# Designing a minibinder against a bacterial RNA methyltransferase domain protein

The target is a bacterial RNA 2-O ribose methyltransferase substrate binding domain-containing protein, or possibly one domain of it.

Target sequence: MNQKTTGFKKTRPDRVRKQYKKQEEFTLYGWNACMSAFKARPESLLRLFFSRAQSAQLKEVKTFCGEKKLPYRQLDQESLNKVASGIHHEGVVMVVRPLLPESVHRLIRGKMSDKGLVVALDGIDNPHNQGAILRTCAFFGVEGLMVPGNGKVSAIPSSAARMAEGGLEQVRVFTSTDLSSSLRDCREQGWFVVGADLNSKETLFNAKIKFPAVVVMGNEQEGLSSRIKQRCDTLVRVPGKGSLQSLNVSVAAGIILAEMDRRRKTPNKN

Starting minibinder: MRERLRRLLERVRELLRRYKGKEVEELFSYAYYGSKAAEMGYKEQARALYRLARSIARSLGLEEVEEVLDEMMEVVERS

Structure prediction before any mutation:
């Protein structure tokens, strides 16, 4: 919090930076996102908002709020929409201390299991896709999700956390300031890097893949950048013709992760 | 099992007809690709994709769709 005493320069030299505050609050909404957070980290709860319809089901949370002297308040639908900044809250909103992401360096320096699986997002900006991919990561027990960021704020918006349906609580999220460098570092640690590329001759099912692995998903419209492709040990495409060629990136990630999970669990590789 | 999975997939399509949204599209795509994987002999992948479709169906409150997906998983298991 002391960066205010340093000057702000026109060119933004390295030694003088904008003052960045660590994010202190994050808004969760939707039943599964809120209740998963409460179950996993009740001490992170700061405030509860709820509809009359949900009041009885939130008795445990309201009791917790009372014991900790935290605000909790029943609101009408219009007021809940305002607090959630949307309509998909299902009658519950929790303001919590955020799960701030870890630096990707902690992931890379940590020991990952011989069957470890990590997903990296290269330019996936749509919160629905971010949330759907996070939910899928949780479903398959992926060890980590790499996203762009600096660790001072939540890696995904509230709408993505809503879409993830509690997956934010189950998957460690890591930030990378330069994905290309992070993937290089992963390879240096012996991790196998798989990139999803619609133009690859290698199909997902035919590709030789090793573990631990990082799966890189590219931009919704443009795919993987050249820099990222250069970091991949292999590039794979999701097989299929006809209607599957128009797959949304989150669906493609689901197909890739299902195959990767199958491979890491297949006894034949003994 | 190919013909039975096709009938079940068509039933999923019919049950989803009145719903719109990216989640519905994702649900059907997982079910469709799961059936393709089953036809190719990838039984474990087929079941994993059907489970992913089922999790979406559950989040949308589509119990009949969940039931059909469970039946599809059983068909794959017994093939």
């Amino acid at each position: 919090m002391n960066q205010k005493t340093t000057g702000f320069k026109k060119t933004r030299p390295d030694r003088v930076r904008k003052q960045y505050k660590k994010q202190e609050e994050f808004t969760l909404y939707g039943w599964n996102a809120c209740m998963s957070a409460f179950k996993a980290r009740p001490e992170s709860l700061l405030r509860l908002f709820f509809s009359r319809a949900q009041s009885a089901q939130l008795k445990e949370v309201k009791t917790f709020c009372g014991e900790k002297k935290l605000p909790y308040r029943q609101l009408d639908q219009e007021s809940l929409n305002k607090v959630a900044s949307g309509i998909h809250h299902e009658g519950v909103v929790m303001v919590v201390r955020p799960l701030l992401p870890e630096s990707v360096h902690r992931l890379i320096r940590g020991k990952m299991s011989d069957k470890g699986l990590v997903v990296a997002l290269d330019g996936i900006d749509n919160p629905h896709n971010q949330g759907a991919i996070l939910r899928t990561c949780a479903f398959f027990g992926v060890e980590g999700l790499m996203v762009p960021g600096n660790g001072k704020v939540s890696a995904i918006p509230s709408s993505a956390a809503r879409m993830a349906e509690g997956g934010l609580e189950q998957v460690r999220v890591f930030t990378s300031t330069d994905l290309s460098s992070s993937l290089r570092d992963c390879r240096e640690q012996g991790w196998f890097v798989v990139g999803a590329d619609l133009n690859s001759k290698e199909t997902l099912f035919n590709a030789k893949i090793k573990f631990p692995a990082v799966v890189v998903m590219g931009n919704e419209q443009e795919g993987l950048s050249s820099r990222i492709k250069q970091r991949c040990d292999t590039l794979v495409r999701v097989p299929g013709k006809g209607s599957l060629q128009s797959l949304n990136v989150s669906v493609a990630a689901g197909i890739i992760l299902a195959e990767m999970d199958r491979r890491r669990k297949t006894p034949n590789k003994n | 099992m190919r013909e039975r999975l096709r009938r079940l997939l068509e039933r999923v399509r019919e049950l989803l007809r009145r719903y719109k949204g990216k989640e519905v599209e994702e649900l059907f795509s997982y079910a469709y690709y799961g059936s393709k994987a089953a036809e190719m002999g990838y039984k474990e992948q087929a079941r994993a994709l059907y489970r992913l479709a089922r999790s979406i169906a559950r989040s949308l409150g589509l119990e009949e769709v969940e039931e059909v997906l469970d039946e599809m998983m059983e068909v794959v298991e017994r093939s």

All structures and shifts in binding described here were predicted by computation, and none was confirmed by measurement.

## 1. Y33N

Y33, on the binder's second helix, lay against the target's L244 and I255. Replacing it with asparagine was computed to be highly unfavorable, so the starting design remained the parent sequence, the best design so far and the basis for the next change. The variant could not be placed reliably on the target. A short, polar amide is probably a poor substitute for an aromatic ring covering two greasy side chains.

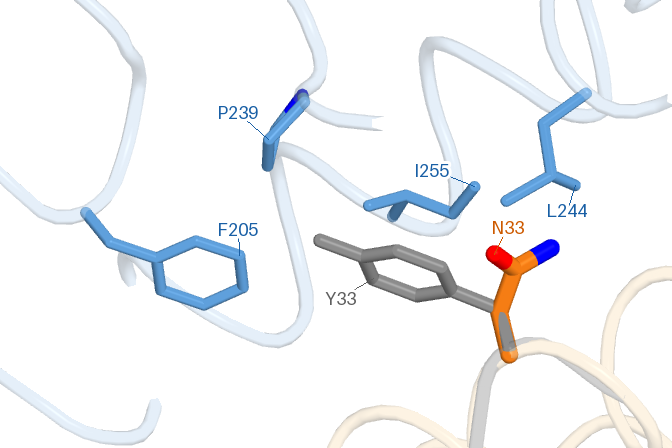
Y33N laid onto the parent's pose near target F205, P239, L244 and I255, with the old side chain gray, the new one orange and target residues blue. These views use one predicted model apiece and draw its polar contacts as dashes; some don't hold up in repeat predictions, and the text doesn't count them.

## 2. E23Q

The binder's E23, also on helix 2, rested against target M163. Swapping in glutamine was predicted to be harmless but no help, and it was not kept. Q23 touched M163 just as the glutamate had, which suggests that this contact relies on the side chain's shape more than its charge.

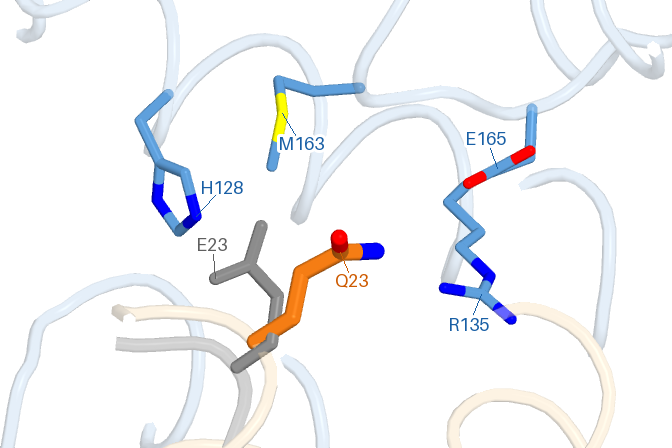
E23Q with target H128, R135, M163 and E165.

## 3. Y42D

In the loop between binder helices 2 and 3, Y42 leaned on target F205. With aspartate there, predicted affinity decreased sharply, and the change was dropped. No dependable model of the complex emerged. Aspartate offers little surface to a phenylalanine ring, and its negative charge may be unwelcome near the target's E259.

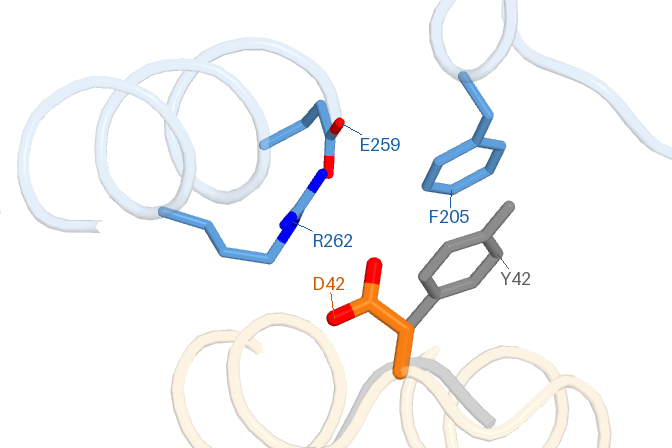
Y42D laid onto the parent's pose, with target F205, E259 and R262.

## 4. I56V

I56, on binder helix 3, only grazed target R135. Trimming it to valine was expected to hurt, and isoleucine stayed. The variant's position on the target was uncertain. So faint a contact hardly explains the result, though valine's weaker preference for helices could contribute.

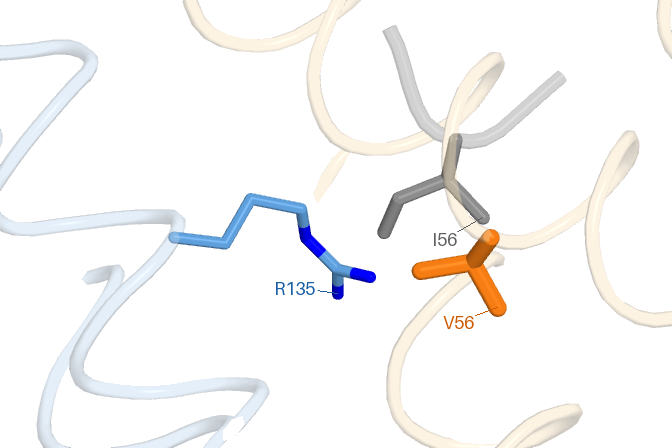
I56V beside target R135.

## 5. K22Y

The binder's K22, on helix 2, lay against target H128. Tyrosine in its place was computed to be strongly favorable, and this variant became the parent sequence. Y22 kept the same partner, while binder E26 lost its close contact with target V251. A flat, rigid ring probably covers the histidine better than a flexible, charged lysine does.

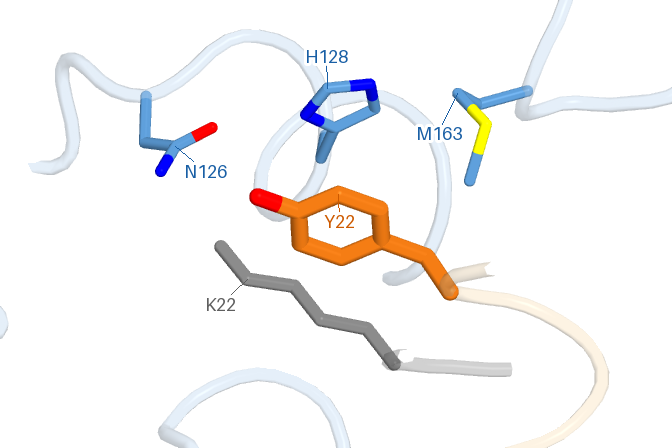
K22Y with target N126, H128 and M163.

## 6. E26Q

One helical turn along, binder E26 made only light contact with target A132, S250 and V251, although it had formed a salt bridge with R135 in the starting design. The predicted effect of glutamine was strongly negative, so the parent sequence stood.

Q26 hydrogen-bonded to S250. Elsewhere, binder S55 gained a hydrogen bond to R135, and binder E44 lost contact with target R262. Since glutamine is nearly the same shape as glutamate, the likeliest cause is the loss of negative charge near R135.

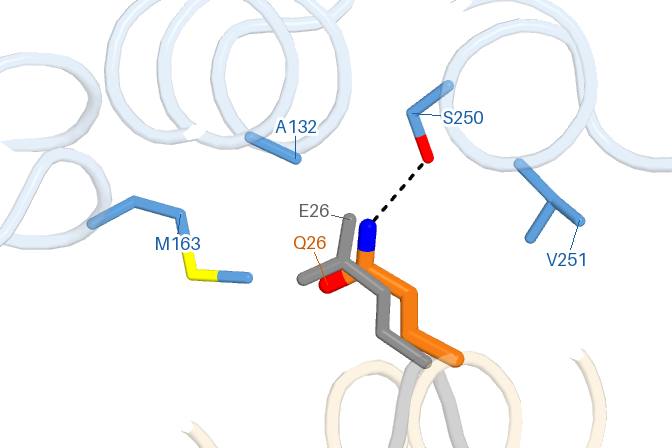
E26Q with target A132, M163, S250 and V251.

## 7. Y22D

This variant put aspartate in place of Y22, the binder ring resting on target H128. The change was predicted to be very harmful and was discarded. D22 still touched H128, and binder E26 gained a hydrogen bond to the same histidine. That bond apparently could not make up for losing the broad aromatic surface.

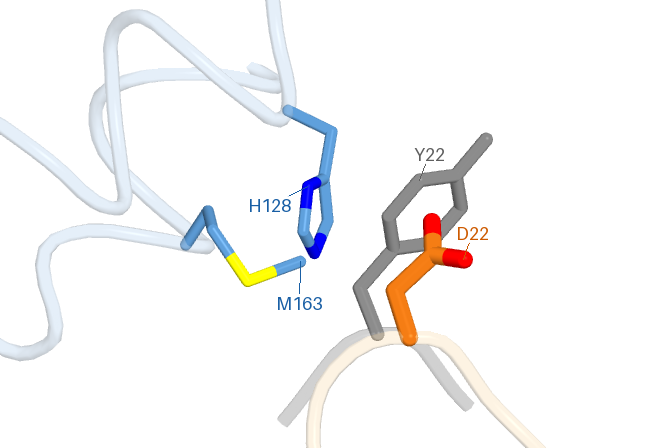
Y22D with target H128 and M163.

## 8. L49F

L49, on binder helix 3, sat against I255 and A258 on a target helix. Predicted affinity fell steeply when it became phenylalanine, so leucine was retained. The variant had no trustworthy bound arrangement. Both residues are hydrophobic, which points to fit: the larger, stiffer ring may not have room between the two helices.

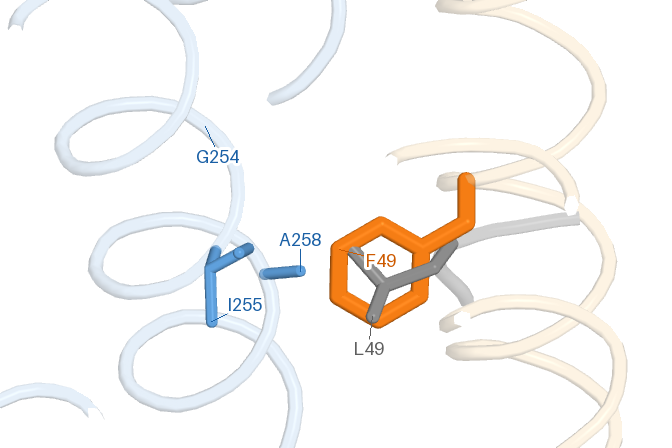
L49F with target G254, I255 and A258.

## 9. K36R

K36, on binder helix 2, had no consistent contact with the target. Arginine left predicted affinity essentially unchanged and was not carried forward. R36 just brushed target K241. Exchanging one positive side chain for another at the fringe of the interface probably gave little to gain or lose.

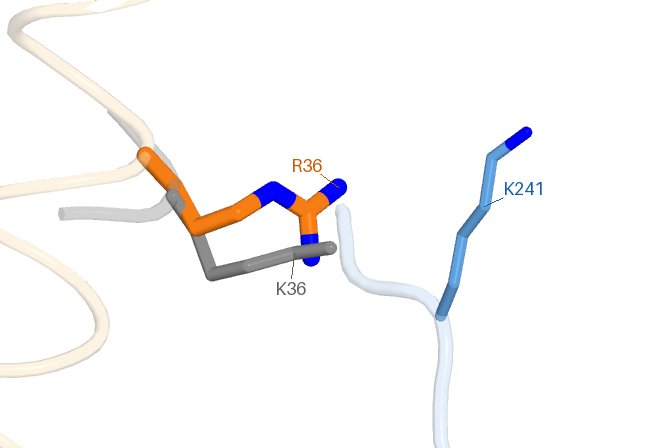
K36R beside target K241.

## 10. Y22E

Here the binder's Y22, lying against target H128, became glutamate. This was computed to be highly unfavorable, and tyrosine stayed. E22 both touched H128 and hydrogen-bonded to it, and binder E26 regained its contact with V251. Lysine, aspartate and glutamate all reached the histidine yet fared much worse than tyrosine, so the site seems to favor an uncharged ring over a charge of either sign.

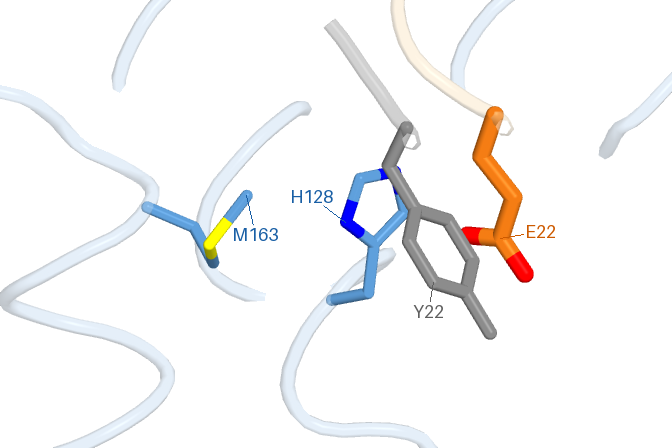
Y22E with target H128 and M163.

## 11. L52G

The binder's L52, on helix 3, nestled against target F139 and F140. Cutting it back to glycine was expected to hurt badly, and the change was rejected. The modelling could not settle on a complex. Glycine presumably left the two aromatic rings uncovered, and its flexibility may also have weakened the binder's helix.

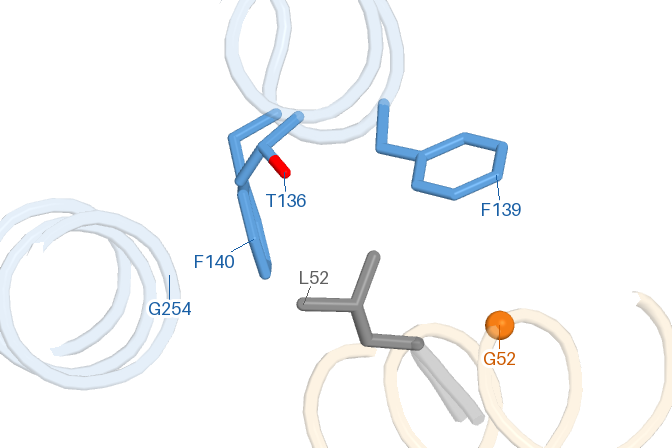
L52G with target T136, F139, F140 and G254.

## 12. I56V

Valine was tried at binder position 56 again, now in the parent sequence carrying K22Y, where I56 made fuller contact with target R135. The predicted effect was negative, as before, and isoleucine was kept.

This time the complex could be modelled. V56 only skimmed R135, while binder Y32 and Y33 picked up contacts with target L244. Isoleucine's extra carbon may help it reach the arginine's side chain.

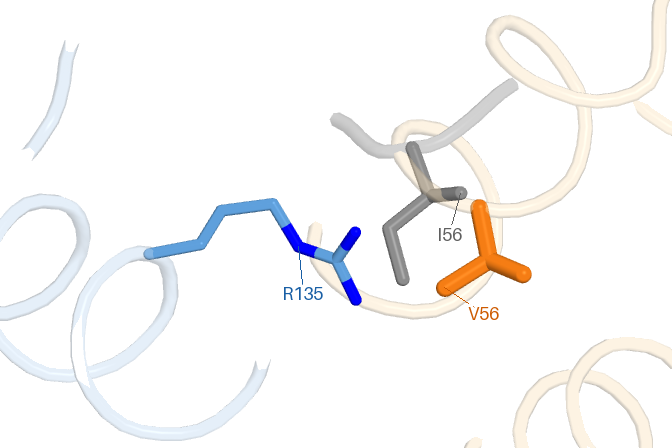
I56V beside target R135, in the K22Y background.

## 13. E26Y

Binder E26, in loose contact with target A132, S250 and V251, was next changed to tyrosine. Predicted affinity decreased greatly, leaving the parent sequence as it was. Y26 hydrogen-bonded to target N129 and pressed against A132, M163 and S250, so it was not short of partners. Like glutamine, though, it carried no negative charge, which strengthens the inference that this position needs an acid near R135.

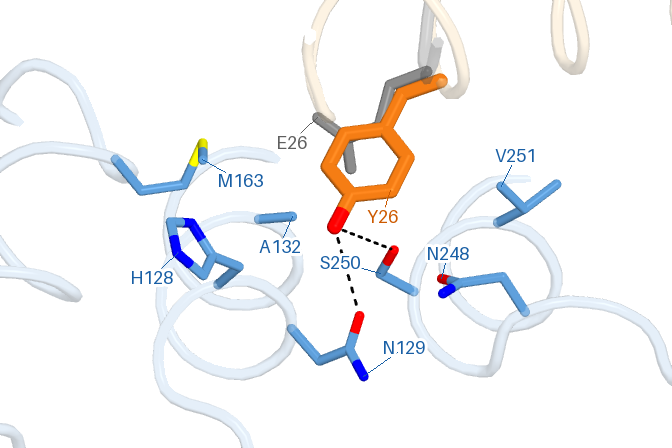
E26Y with target H128, N129, A132, M163, N248, S250 and V251.

## 14. Q45F

Q45, early in binder helix 3, touched target F205 and R262 and hydrogen-bonded to E259. Phenylalanine here was predicted to be very helpful, and it joined K22Y in the parent sequence.

F45 lay against F205, I255, A258 and E259, and binder L52 gained contact with target T136. The glutamine had been sitting beside a largely hydrophobic patch, and burying that patch under a ring was probably worth more than the lost hydrogen bond.

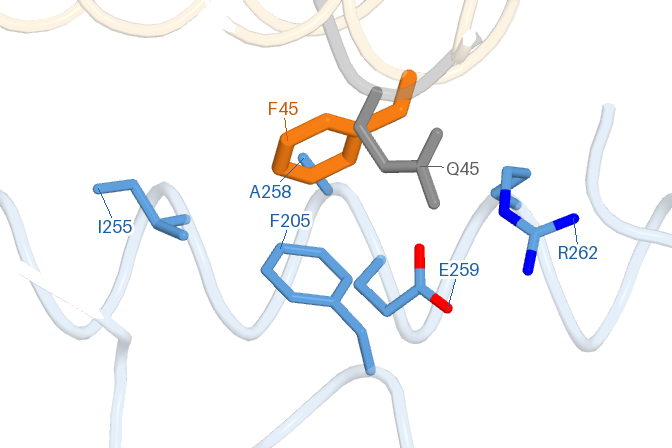
Q45F with target F205, I255, A258, E259 and R262.

## 15. Y42R

In this parent sequence, the binder's loop residue Y42 no longer had a lasting contact with the target. Changing it to arginine was expected to help, and the change was carried forward.

R42 lay against target F205. Next to it, binder K43 and E44 formed backbone-to-backbone hydrogen bonds with target N270, and E44 also touched K269. Arginine's long chain and flat tip can cover an aromatic ring as aspartate cannot, and its charge may suit the nearby E259. The N270 bonds deserve caution, since they involve the very end of the target chain, which may be mobile.

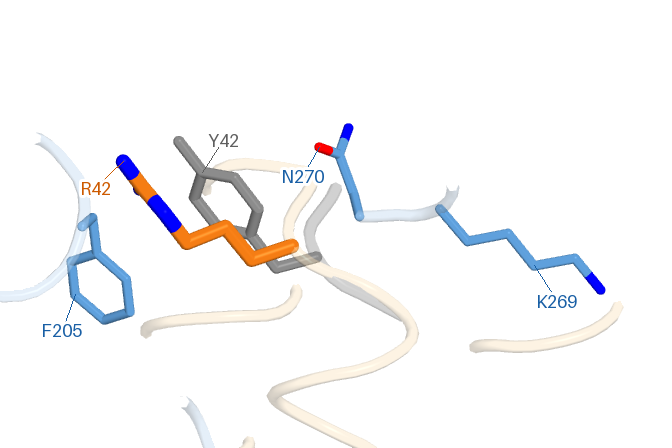
Y42R with target F205, K269 and N270.

## 16. L52I

Binder L52, now touching target T136 as well as F139 and F140, was replaced with its isomer isoleucine. The swap was computed to be unfavorable and was not kept. I52 held on to both phenylalanines but lost T136, and the contacts of binder K43 and E44 with the target's tail disappeared. Isoleucine branches closer to the backbone, so it probably fills this site less well. Together with the glycine variant, this suggests that both bulk and shape matter here.

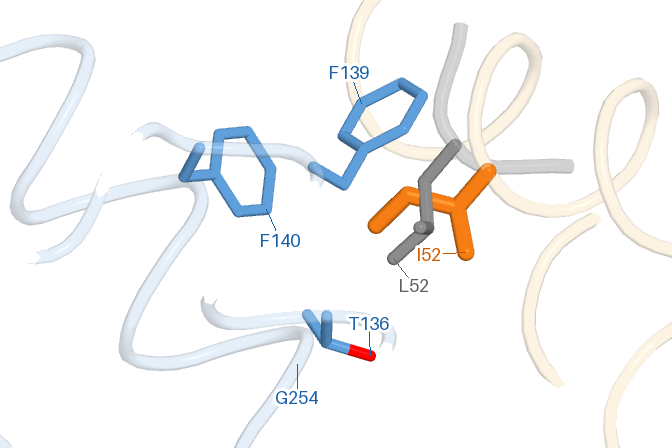
L52I with target T136, F139, F140 and G254.

## 17. Y30F

Y30, on binder helix 2, rested on target V251 and G254, and hydrogen-bonded to the backbone of S250. Removing its hydroxyl to give phenylalanine had a roughly neutral predicted effect, so tyrosine remained.

F30 kept the V251 and G254 contacts without the hydrogen bond. Elsewhere, binder Y22, A48 and S59 gained contacts with target A132, F140 and E165, respectively. The ring seems to do most of the work, although those gains could have masked a small loss.

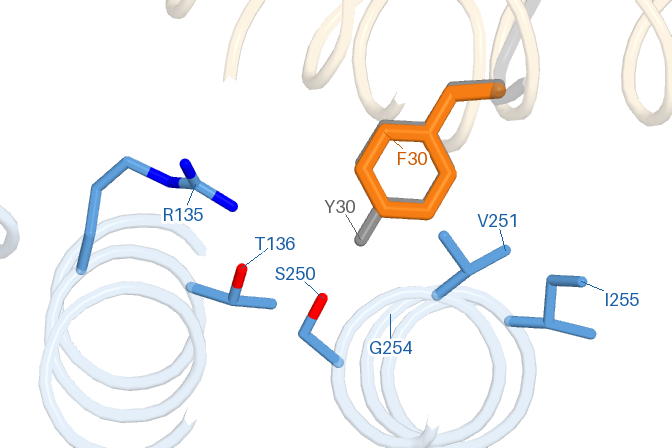
Y30F with target R135, T136, S250, V251, G254 and I255.

## The final design and what the target favors

The best design carried K22Y/Y42R/Q45F. Its predicted affinity was far higher than that of the starting design, and its interface was modelled with confidence.

Final sequence: MRERLRRLLERVRELLRRYKGYEVEELFSYAYYGSKAAEMGRKEFARALYRLARSIARSLGLEEVEEVLDEMMEVVERS

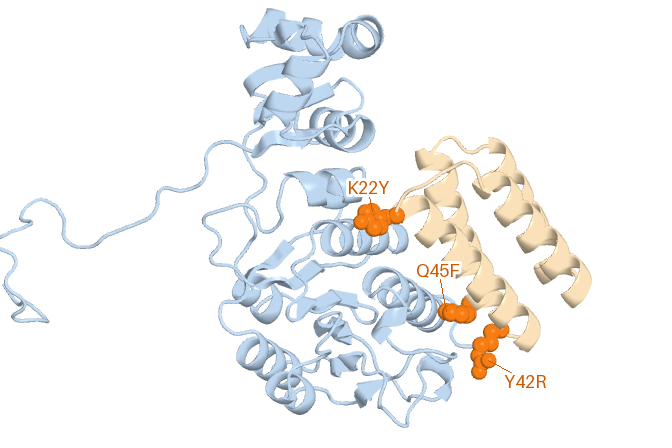
The final complex, with the target pale blue, the binder pale orange and the side chains that differ from the start shown as orange spheres.

The predictions favor a well-fitted hydrophobic center built from binder helices 2 and 3. On helix 2, that means an aromatic ring at 30, with or without a hydroxyl, over target V251 and G254, and tyrosine at 33 against target L247 and I255. On helix 3, it means phenylalanine at 45 over the target's F205, I255 and A258, leucine at 49 against I255 and A258, and leucine at 52 against T136, F139 and F140.

Around that center, the predictions favor tyrosine at binder position 22 on target H128, arginine at 42 on F205, and isoleucine at 56 on R135. They also favor glutamate at 26, which formed a salt bridge with R135 in the final model. Positions 23 and 36 tolerated the conservative changes tried.

The changes to avoid, by these predictions, are putting a charge at 22, removing the charge at 26, and placing a short polar residue at 33 or 42. The same goes for enlarging L49, shrinking or rebranching L52, and shortening I56. New hydrogen bonds alone were a poor guide, since several variants gained them while losing an aromatic ring or a well-placed charge, and their predicted affinity fell.